The starting design is a 77-residue minibinder that rests its first and third helices against the target, an acetyltransferase (ribosomal protein N-acetylase). All structures and binding outcomes here are computed predictions, and none comes from an assay.

Target sequence: MDLRLKLLSPDQVGENYVKWMNDPEVTRYLESRFRPYTKQDLVDFVRSVSSSGRDFLFGIFDGDVHIGNIKIGSVDWKHRYGDLGLVIGLKEYWGRGIATEAIRFCCSYAHRELGLRKLFAGIYDGNTGSLKAFLKAGFRQVGVLQEHRLLDGVYVDEVLVEKLLARL

Starting design: IELDRGDGKQWFVVHVAKSLLIEFGEVGFSSENEKKMKELLKKLEDPNLSKEERKKLTEELEEAAKKYLAEYRKYYQ

Predicted structure:
Amino acid sequence: MDLRLKLLSPDQVGENYVKWMNDPEVTRYLESRFRPYTKQDLVDFVRSVSSSGRDFLFGIFDGDVHIGNIKIGSVDWKHRYGDLGLVIGLKEYWGRGIATEAIRFCCSYAHRELGLRKLFAGIYDGNTGSLKAFLKAGFRQVGVLQEHRLLDGVYVDEVLVEKLLARL
Amino acid sequence: IELDRGDGKQWFVVHVAKSLLIEFGEVGFSSENEKKMKELLKKLEDPNLSKEERKKLTEELEEAAKKYLAEYRKYYQ
């Protein structure tokens, strides 16, 4: 496996990305689950993110195969923190520790390249794979937002995790 | 603020640089790298730049932005 993270450009939006954004098993714990996405929607999203000045969207690649995305987002430059969100879009890549490695890469990048002091994330309760990946990457649970997300007709909690990057 | 969409790196660097200038400016942080970034951003607005000129100015802007970030980080440890 030849795993690489690259900042995603609009011309890298391919069939894998379109397919997983429309797969309810992949998007179950993502805010994107509420509607379908066309290729042009995703091209526009990547362009919008690239023009924000505060979002760093990486494609996760196995060689030339686009398998997922990870984003350092909502960066606040003066307070020096951001959030983190990811998707492993190809289900055959689940359970291989890829999420943990991508999170570790982004922690290093955020600290060394962006000068950030902290990353944080919100994780739907029940998304145990994501929570485990963040904990393995050195994040710590700091709270729970009760009944924060609508999922399958009920409101579920959102677990908050964070990592101080100055200890790297 | 859009420049050349045919070069994703230029677009990306320009928008990050602008966000840095706004937010560090909000707290009153300034330096020679801030001045350099403003000058480079103005030069990059020229629609008549060649692709090679745009690439060179973008690389200079990226370097200045990294230095500005490093200065801020060191100052507000």

Along helix 1, binder W11, F12 and H15 meet a surface formed by target L7, R47, S50, S51 and F56, while binder V16, L20, E23 and F24 gather around target W77. Helix 3 reaches target W77, K78, R80 and the stretch around L114. Each variant makes one substitution in the working design, the best so far.

I22K changes a helix 1 isoleucine that has no lasting contact with the target. The predicted result is an improvement, and K22 is kept. The lysine finds no steady partner either, while target S50 trades contact with binder W11 for binder F12. Lysine may suit an exposed position better, but the contacts do not establish why.

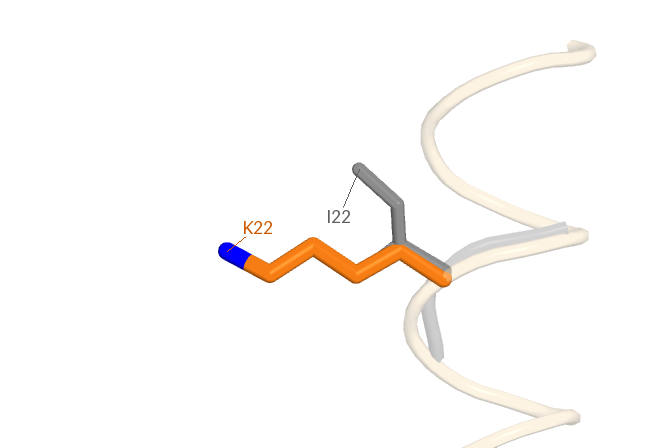
Binder substitution I22K, with the old side chain gray and the new one orange; target residues, blue in other close-ups, are too distant to appear. These views use one predicted model apiece and draw its polar contacts as dashes; the description keeps to bonds found in a majority of the models.

L20F enlarges a helix 1 leucine that lies against target W77. Compared with the working design, the variant loses predicted affinity, so leucine stays. No reliable bound arrangement emerges, possibly because the rigid ring does not fit beside the tryptophan.

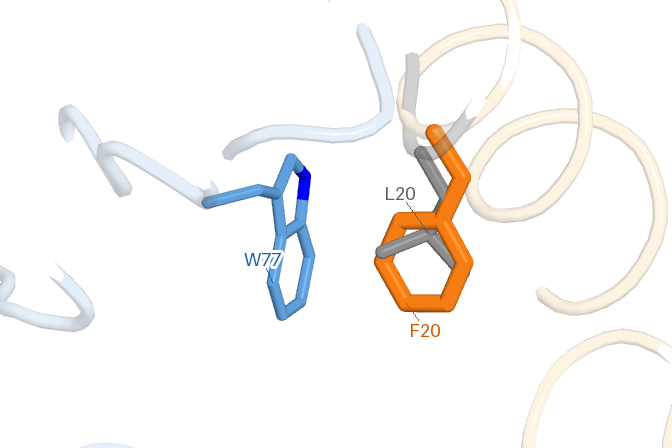
Binder L20F beside target W77.

F12Y adds a hydroxyl to a helix 1 ring that contacts target L7, S50 and F56. The substitution enhances predicted affinity and is carried forward. Tyrosine keeps those contacts and hydrogen-bonds to the backbone of target L8 and L57, although binder R73 loses a hydrogen bond to target H111. The gain probably comes from satisfying backbone polar groups without sacrificing aromatic packing.

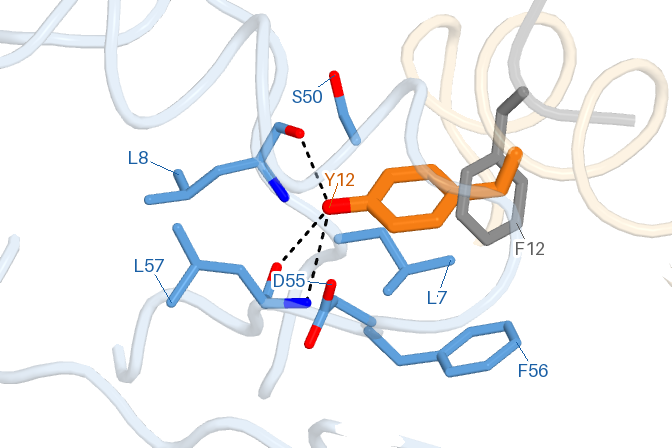
Binder F12Y among target L7, L8, S50, F56 and L57.

D4L replaces an aspartate in the binder's N-terminal loop that touches target K6 and pairs backbone to backbone with target L5. Computed affinity turns out lower, and aspartate is retained. Leucine preserves both interactions and also reaches target R4, but binder S19, V27 and L69 each lose a contact elsewhere. Removing a negative charge beside the basic target R4 and K6 may be the cost.

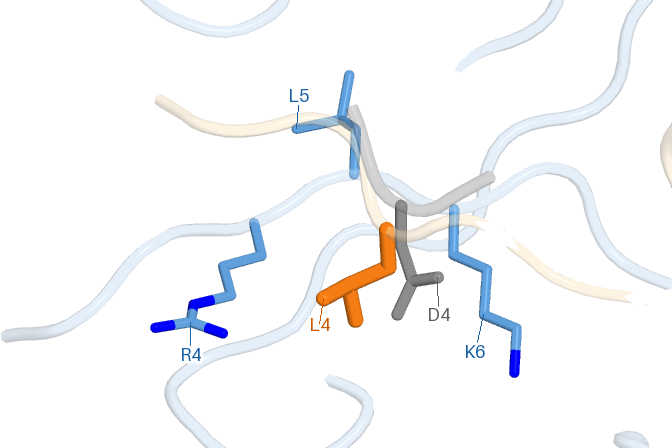
Binder D4L with target R4, L5 and K6.

H15L removes a helix 1 histidine that rests on target S51 and hydrogen-bonds to its backbone. The prediction is a large setback, and histidine stays. The variant cannot be placed on the target with confidence. Leucine's side chain forms no hydrogen bonds, which suggests that this stretch of target backbone needs a polar partner.

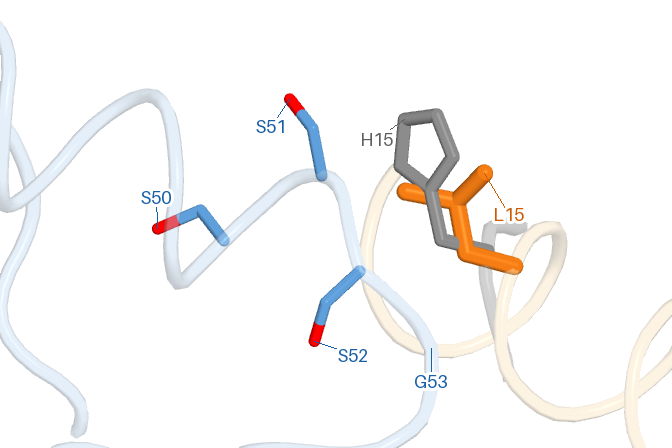
Binder H15L near target S50, S51, S52 and G53.

L3F alters a binder loop leucine nestled against target F58, F105 and Y109. Relative to the working design, modelled affinity is about the same, and the substitution is not adopted. Phenylalanine meets the same aromatic residues, so its extra bulk appears to add little.

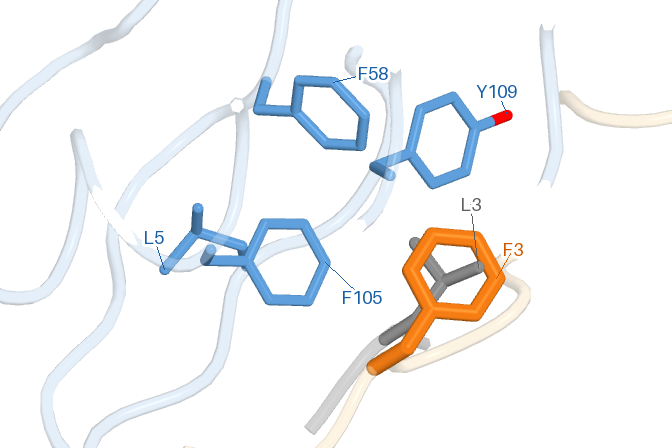
Binder L3F against target F58, F105 and Y109.

R5V replaces a binder loop arginine that only grazes target E113. The substitution is essentially neutral for predicted affinity and is set aside. Valine makes no persistent contact, implying that the opposite charges contribute little here.

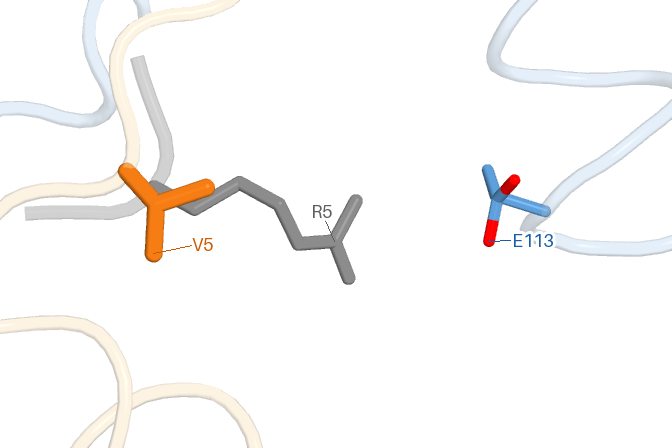
Binder R5V near target E113.

E2W changes a binder loop glutamate that forms a salt bridge with target R4 and a backbone hydrogen bond with target L5. Expected affinity is roughly unchanged, so glutamate remains. Tryptophan settles at another site, on target S50 and S51, and binder I1 leaves target L5, E101 and F105. The new packing may offset what the loop gives up.

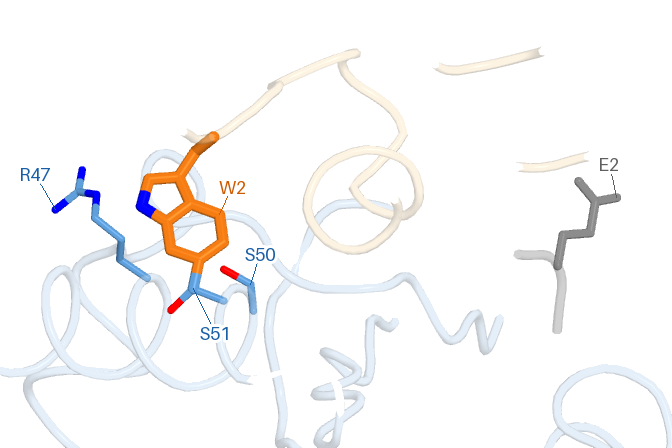
Binder E2W with target R47, S50 and S51, the old binder overlaid on the new pose.

R5N puts a neutral amide in place of the loop arginine that brushes target E113. The change is predicted to be neutral and is not kept. Like valine, asparagine has no steady partner, consistent with a position peripheral to binding.

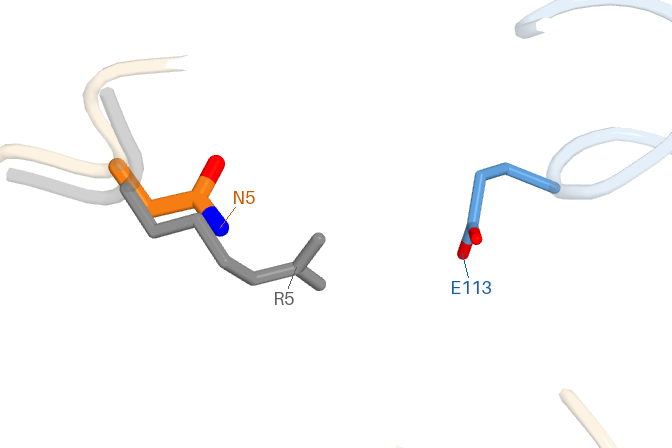
Binder R5N near target E113.

L3M offers a more flexible side chain where the loop leucine meets target F58, F105 and Y109. Against the working design, the variant shows little change in computed affinity, and leucine stays. Methionine holds these contacts and adds target L7, while binder R73 regains its hydrogen bond to target H111. In this pose the patch seems to accept several hydrophobic shapes.

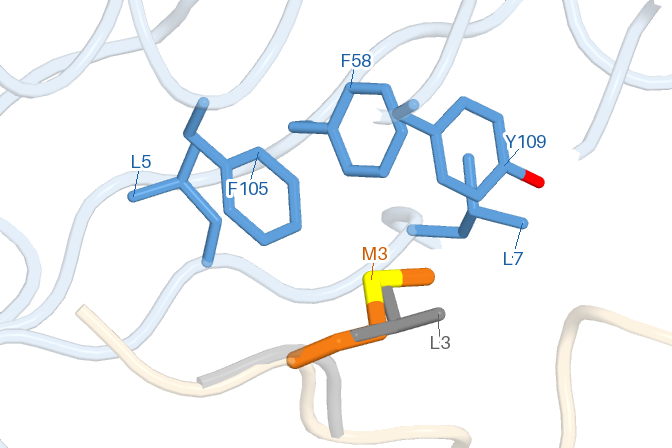
Binder L3M with target L7, F58, F105 and Y109.

E23G strips the side chain from a helix 1 glutamate that lies on target W77, hydrogen-bonds to the backbone of W77 and K78, and forms a salt bridge with K78, but also sits near the acidic target D76. The substitution greatly enhances predicted affinity and joins the working design. Glycine hardly contacts W77, and the binder shifts. Binder I1 gains target A102, binder D4 gains target R4, and binder W11 hydrogen-bonds to the backbone of target L7, while binder Y12 releases target L8, S50 and F56. Relief of crowding, perhaps with less charge repulsion, probably allows a better overall fit that outweighs the lost bonds.

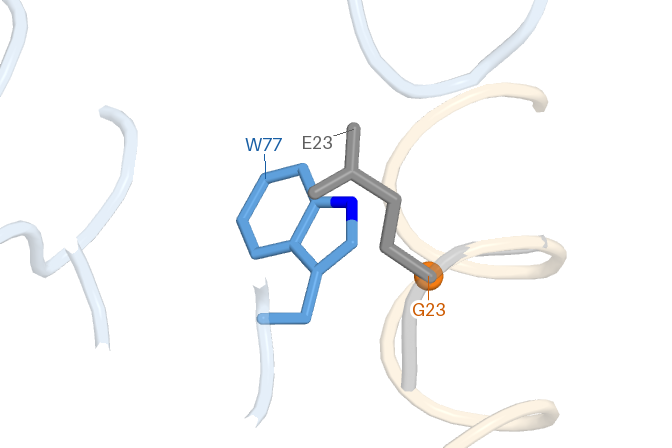
Binder E23G beside target W77, the old binder overlaid on the new pose.

R73I replaces a helix 3 arginine that hydrogen-bonds to the backbone of target H111. Modelled affinity comes out about level, and arginine is retained. Isoleucine only skims target R80 and G115, and some helix 1 contacts rearrange. The arginine's bond appears dispensable or readily compensated.

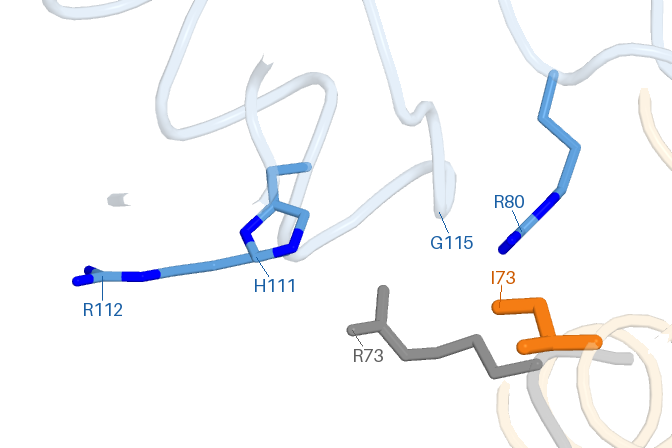
Binder R73I among target R80, H111, R112 and G115.

E2F substitutes the loop glutamate, which now pairs with the backbone of target L3 and L5 as well as with the charge of target R4. The computed effect is neutral, and the working design stands. Phenylalanine keeps the backbone bonds and leans on R4, while binder D4 moves its salt bridge from target K6 to R4, possibly covering for the missing acid.

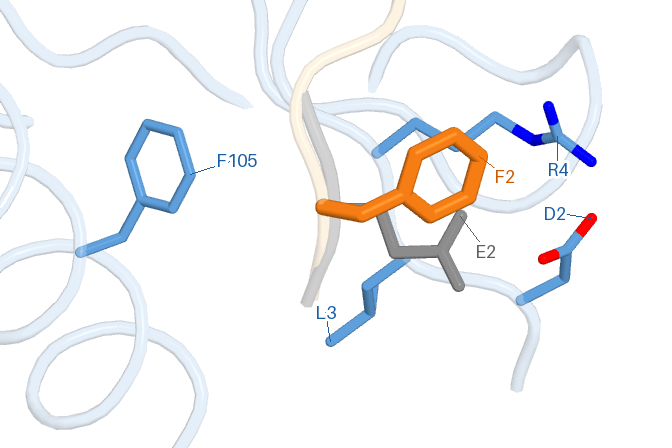
Binder E2F with target D2, L3, R4 and F105.

G23W places the largest side chain where the helix 1 glycine scarcely reaches target W77. Compared with the working design, the variant suffers a large loss of predicted affinity, so glycine stays. No dependable pose is found, as would be expected if the helix lies too close to the target to admit an indole ring.

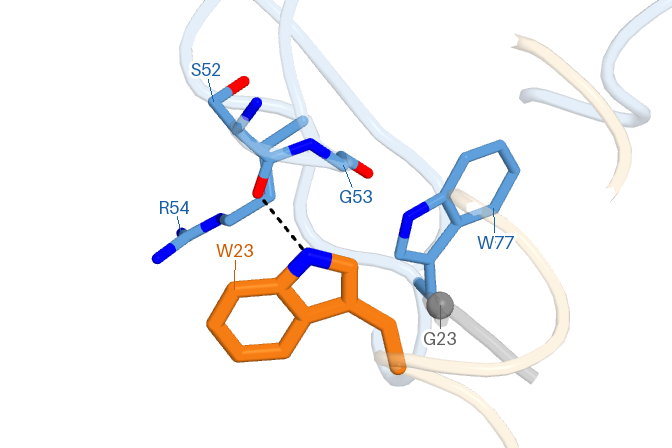
Binder G23W with target S52, G53, R54 and W77.

E2M removes the charge from the loop glutamate that bridges to target R4 and pairs with target L3 and L5. The substitution leaves predicted affinity about the same and is not taken up. The salt bridge disappears but the backbone bonds persist, again suggesting that this charge is optional.

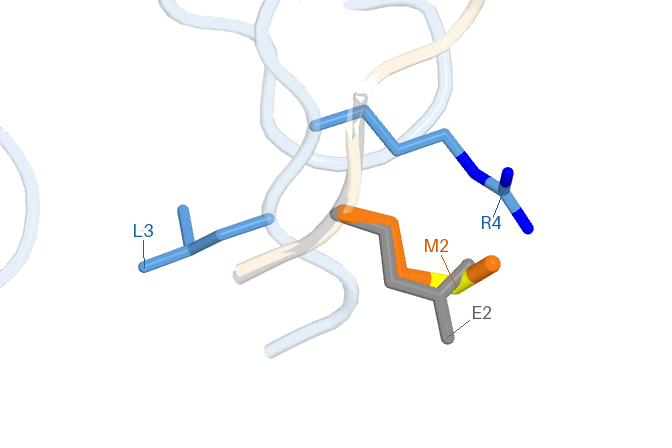
Binder E2M beside target L3 and R4.

G23M introduces a flexible, uncharged side chain at the glycine bordering target W77. Computed affinity turns out far lower, and glycine is retained. Methionine contacts target G53, R54 and W77, but binder K22 loses target S52 and G53, and binder V27 loses W77. The side chain probably wedges its neighbours away. Since glutamate, tryptophan and methionine all fare much worse than glycine, size is a likelier common cause than charge.

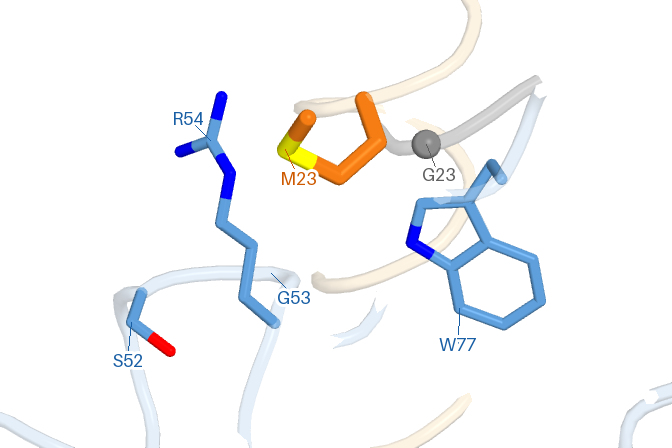
Binder G23M with target S52, G53, R54 and W77.

L69F enlarges a helix 3 leucine that rests on target E113 and L114. The prediction is a neutral change, and leucine remains. The ring extends to target R112 and G115, but binder Y72 loses target R80 and binder R73 loses its bond to target H111. These gains and losses may cancel.

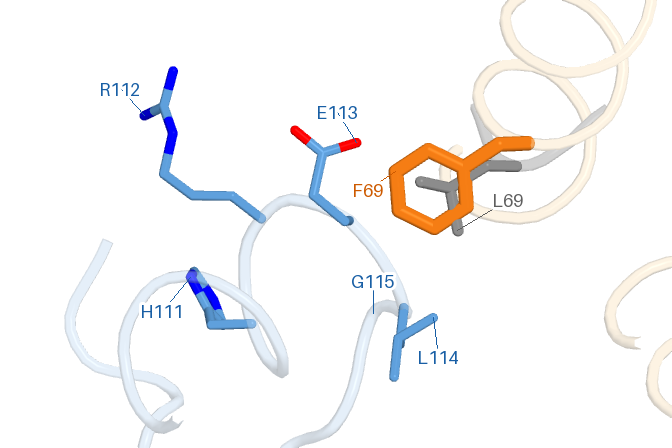
Binder L69F along target R112, E113, L114 and G115.

L3M is now made in the design carrying G23, where the loop leucine still contacts target F58, F105 and Y109. Relative to the working design, predicted affinity falls sharply, and leucine is kept. Methionine touches the same residues, but binder E2 loses its backbone bond to target L3. The shifted pose may leave the loop less free to adapt than before, although the contacts explain so large a drop only in part.

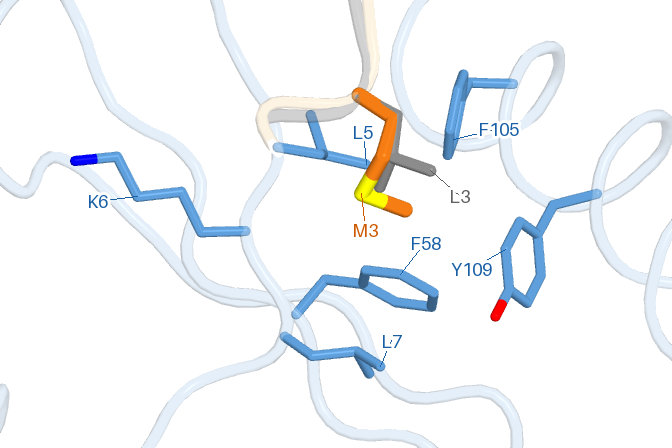
Binder L3M with target L5, L7, F58, F105 and Y109.

The best design combines I22K, F12Y and E23G. It is predicted to bind far better than the starting design, and its interface is modelled with confidence.

Final design: IELDRGDGKQWYVVHVAKSLLKGFGEVGFSSENEKKMKELLKKLEDPNLSKEERKKLTEELEEAAKKYLAEYRKYYQ

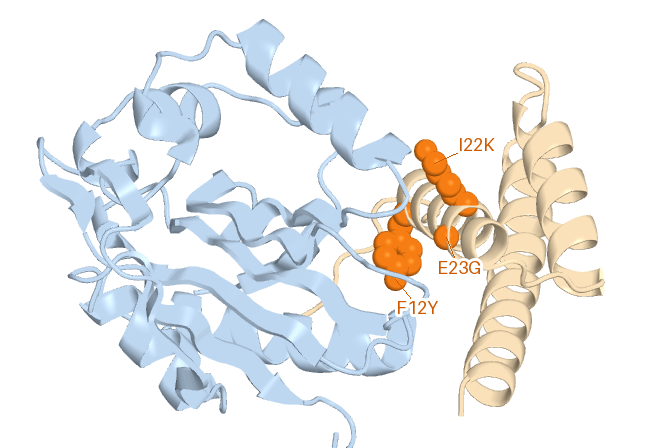
The final complex, with the target pale blue, the binder pale orange and the side chains that differ from the start as orange spheres.

The predictions favor a binder whose first helix can lie close to target G53 and W77. That calls for glycine at binder position 23, with L20, F24 and V27 supplying hydrophobic contact around the tryptophan. Further along, they favor rings that can also hydrogen-bond: tyrosine at 12, which in the final pose bonds to target Y109, and histidine at 15, which bonds to the backbone of target S50. Lysine is preferred to isoleucine at 22 and ultimately reaches the backbone of target S52.

In the binder's N-terminal loop, the favored arrangement pairs backbone with target L3 and L5, sets leucine at position 3 against target F58, F105 and Y109, and keeps aspartate at 4 beside target R4 and K6. Binder positions 2, 5, 69 and 73 tolerate the substitutions tried without predicted benefit. The predictions argue against bulk at 23, phenylalanine at 20, leucine in place of the polar residues at 4 and 15, and methionine at 3 once glycine occupies 23.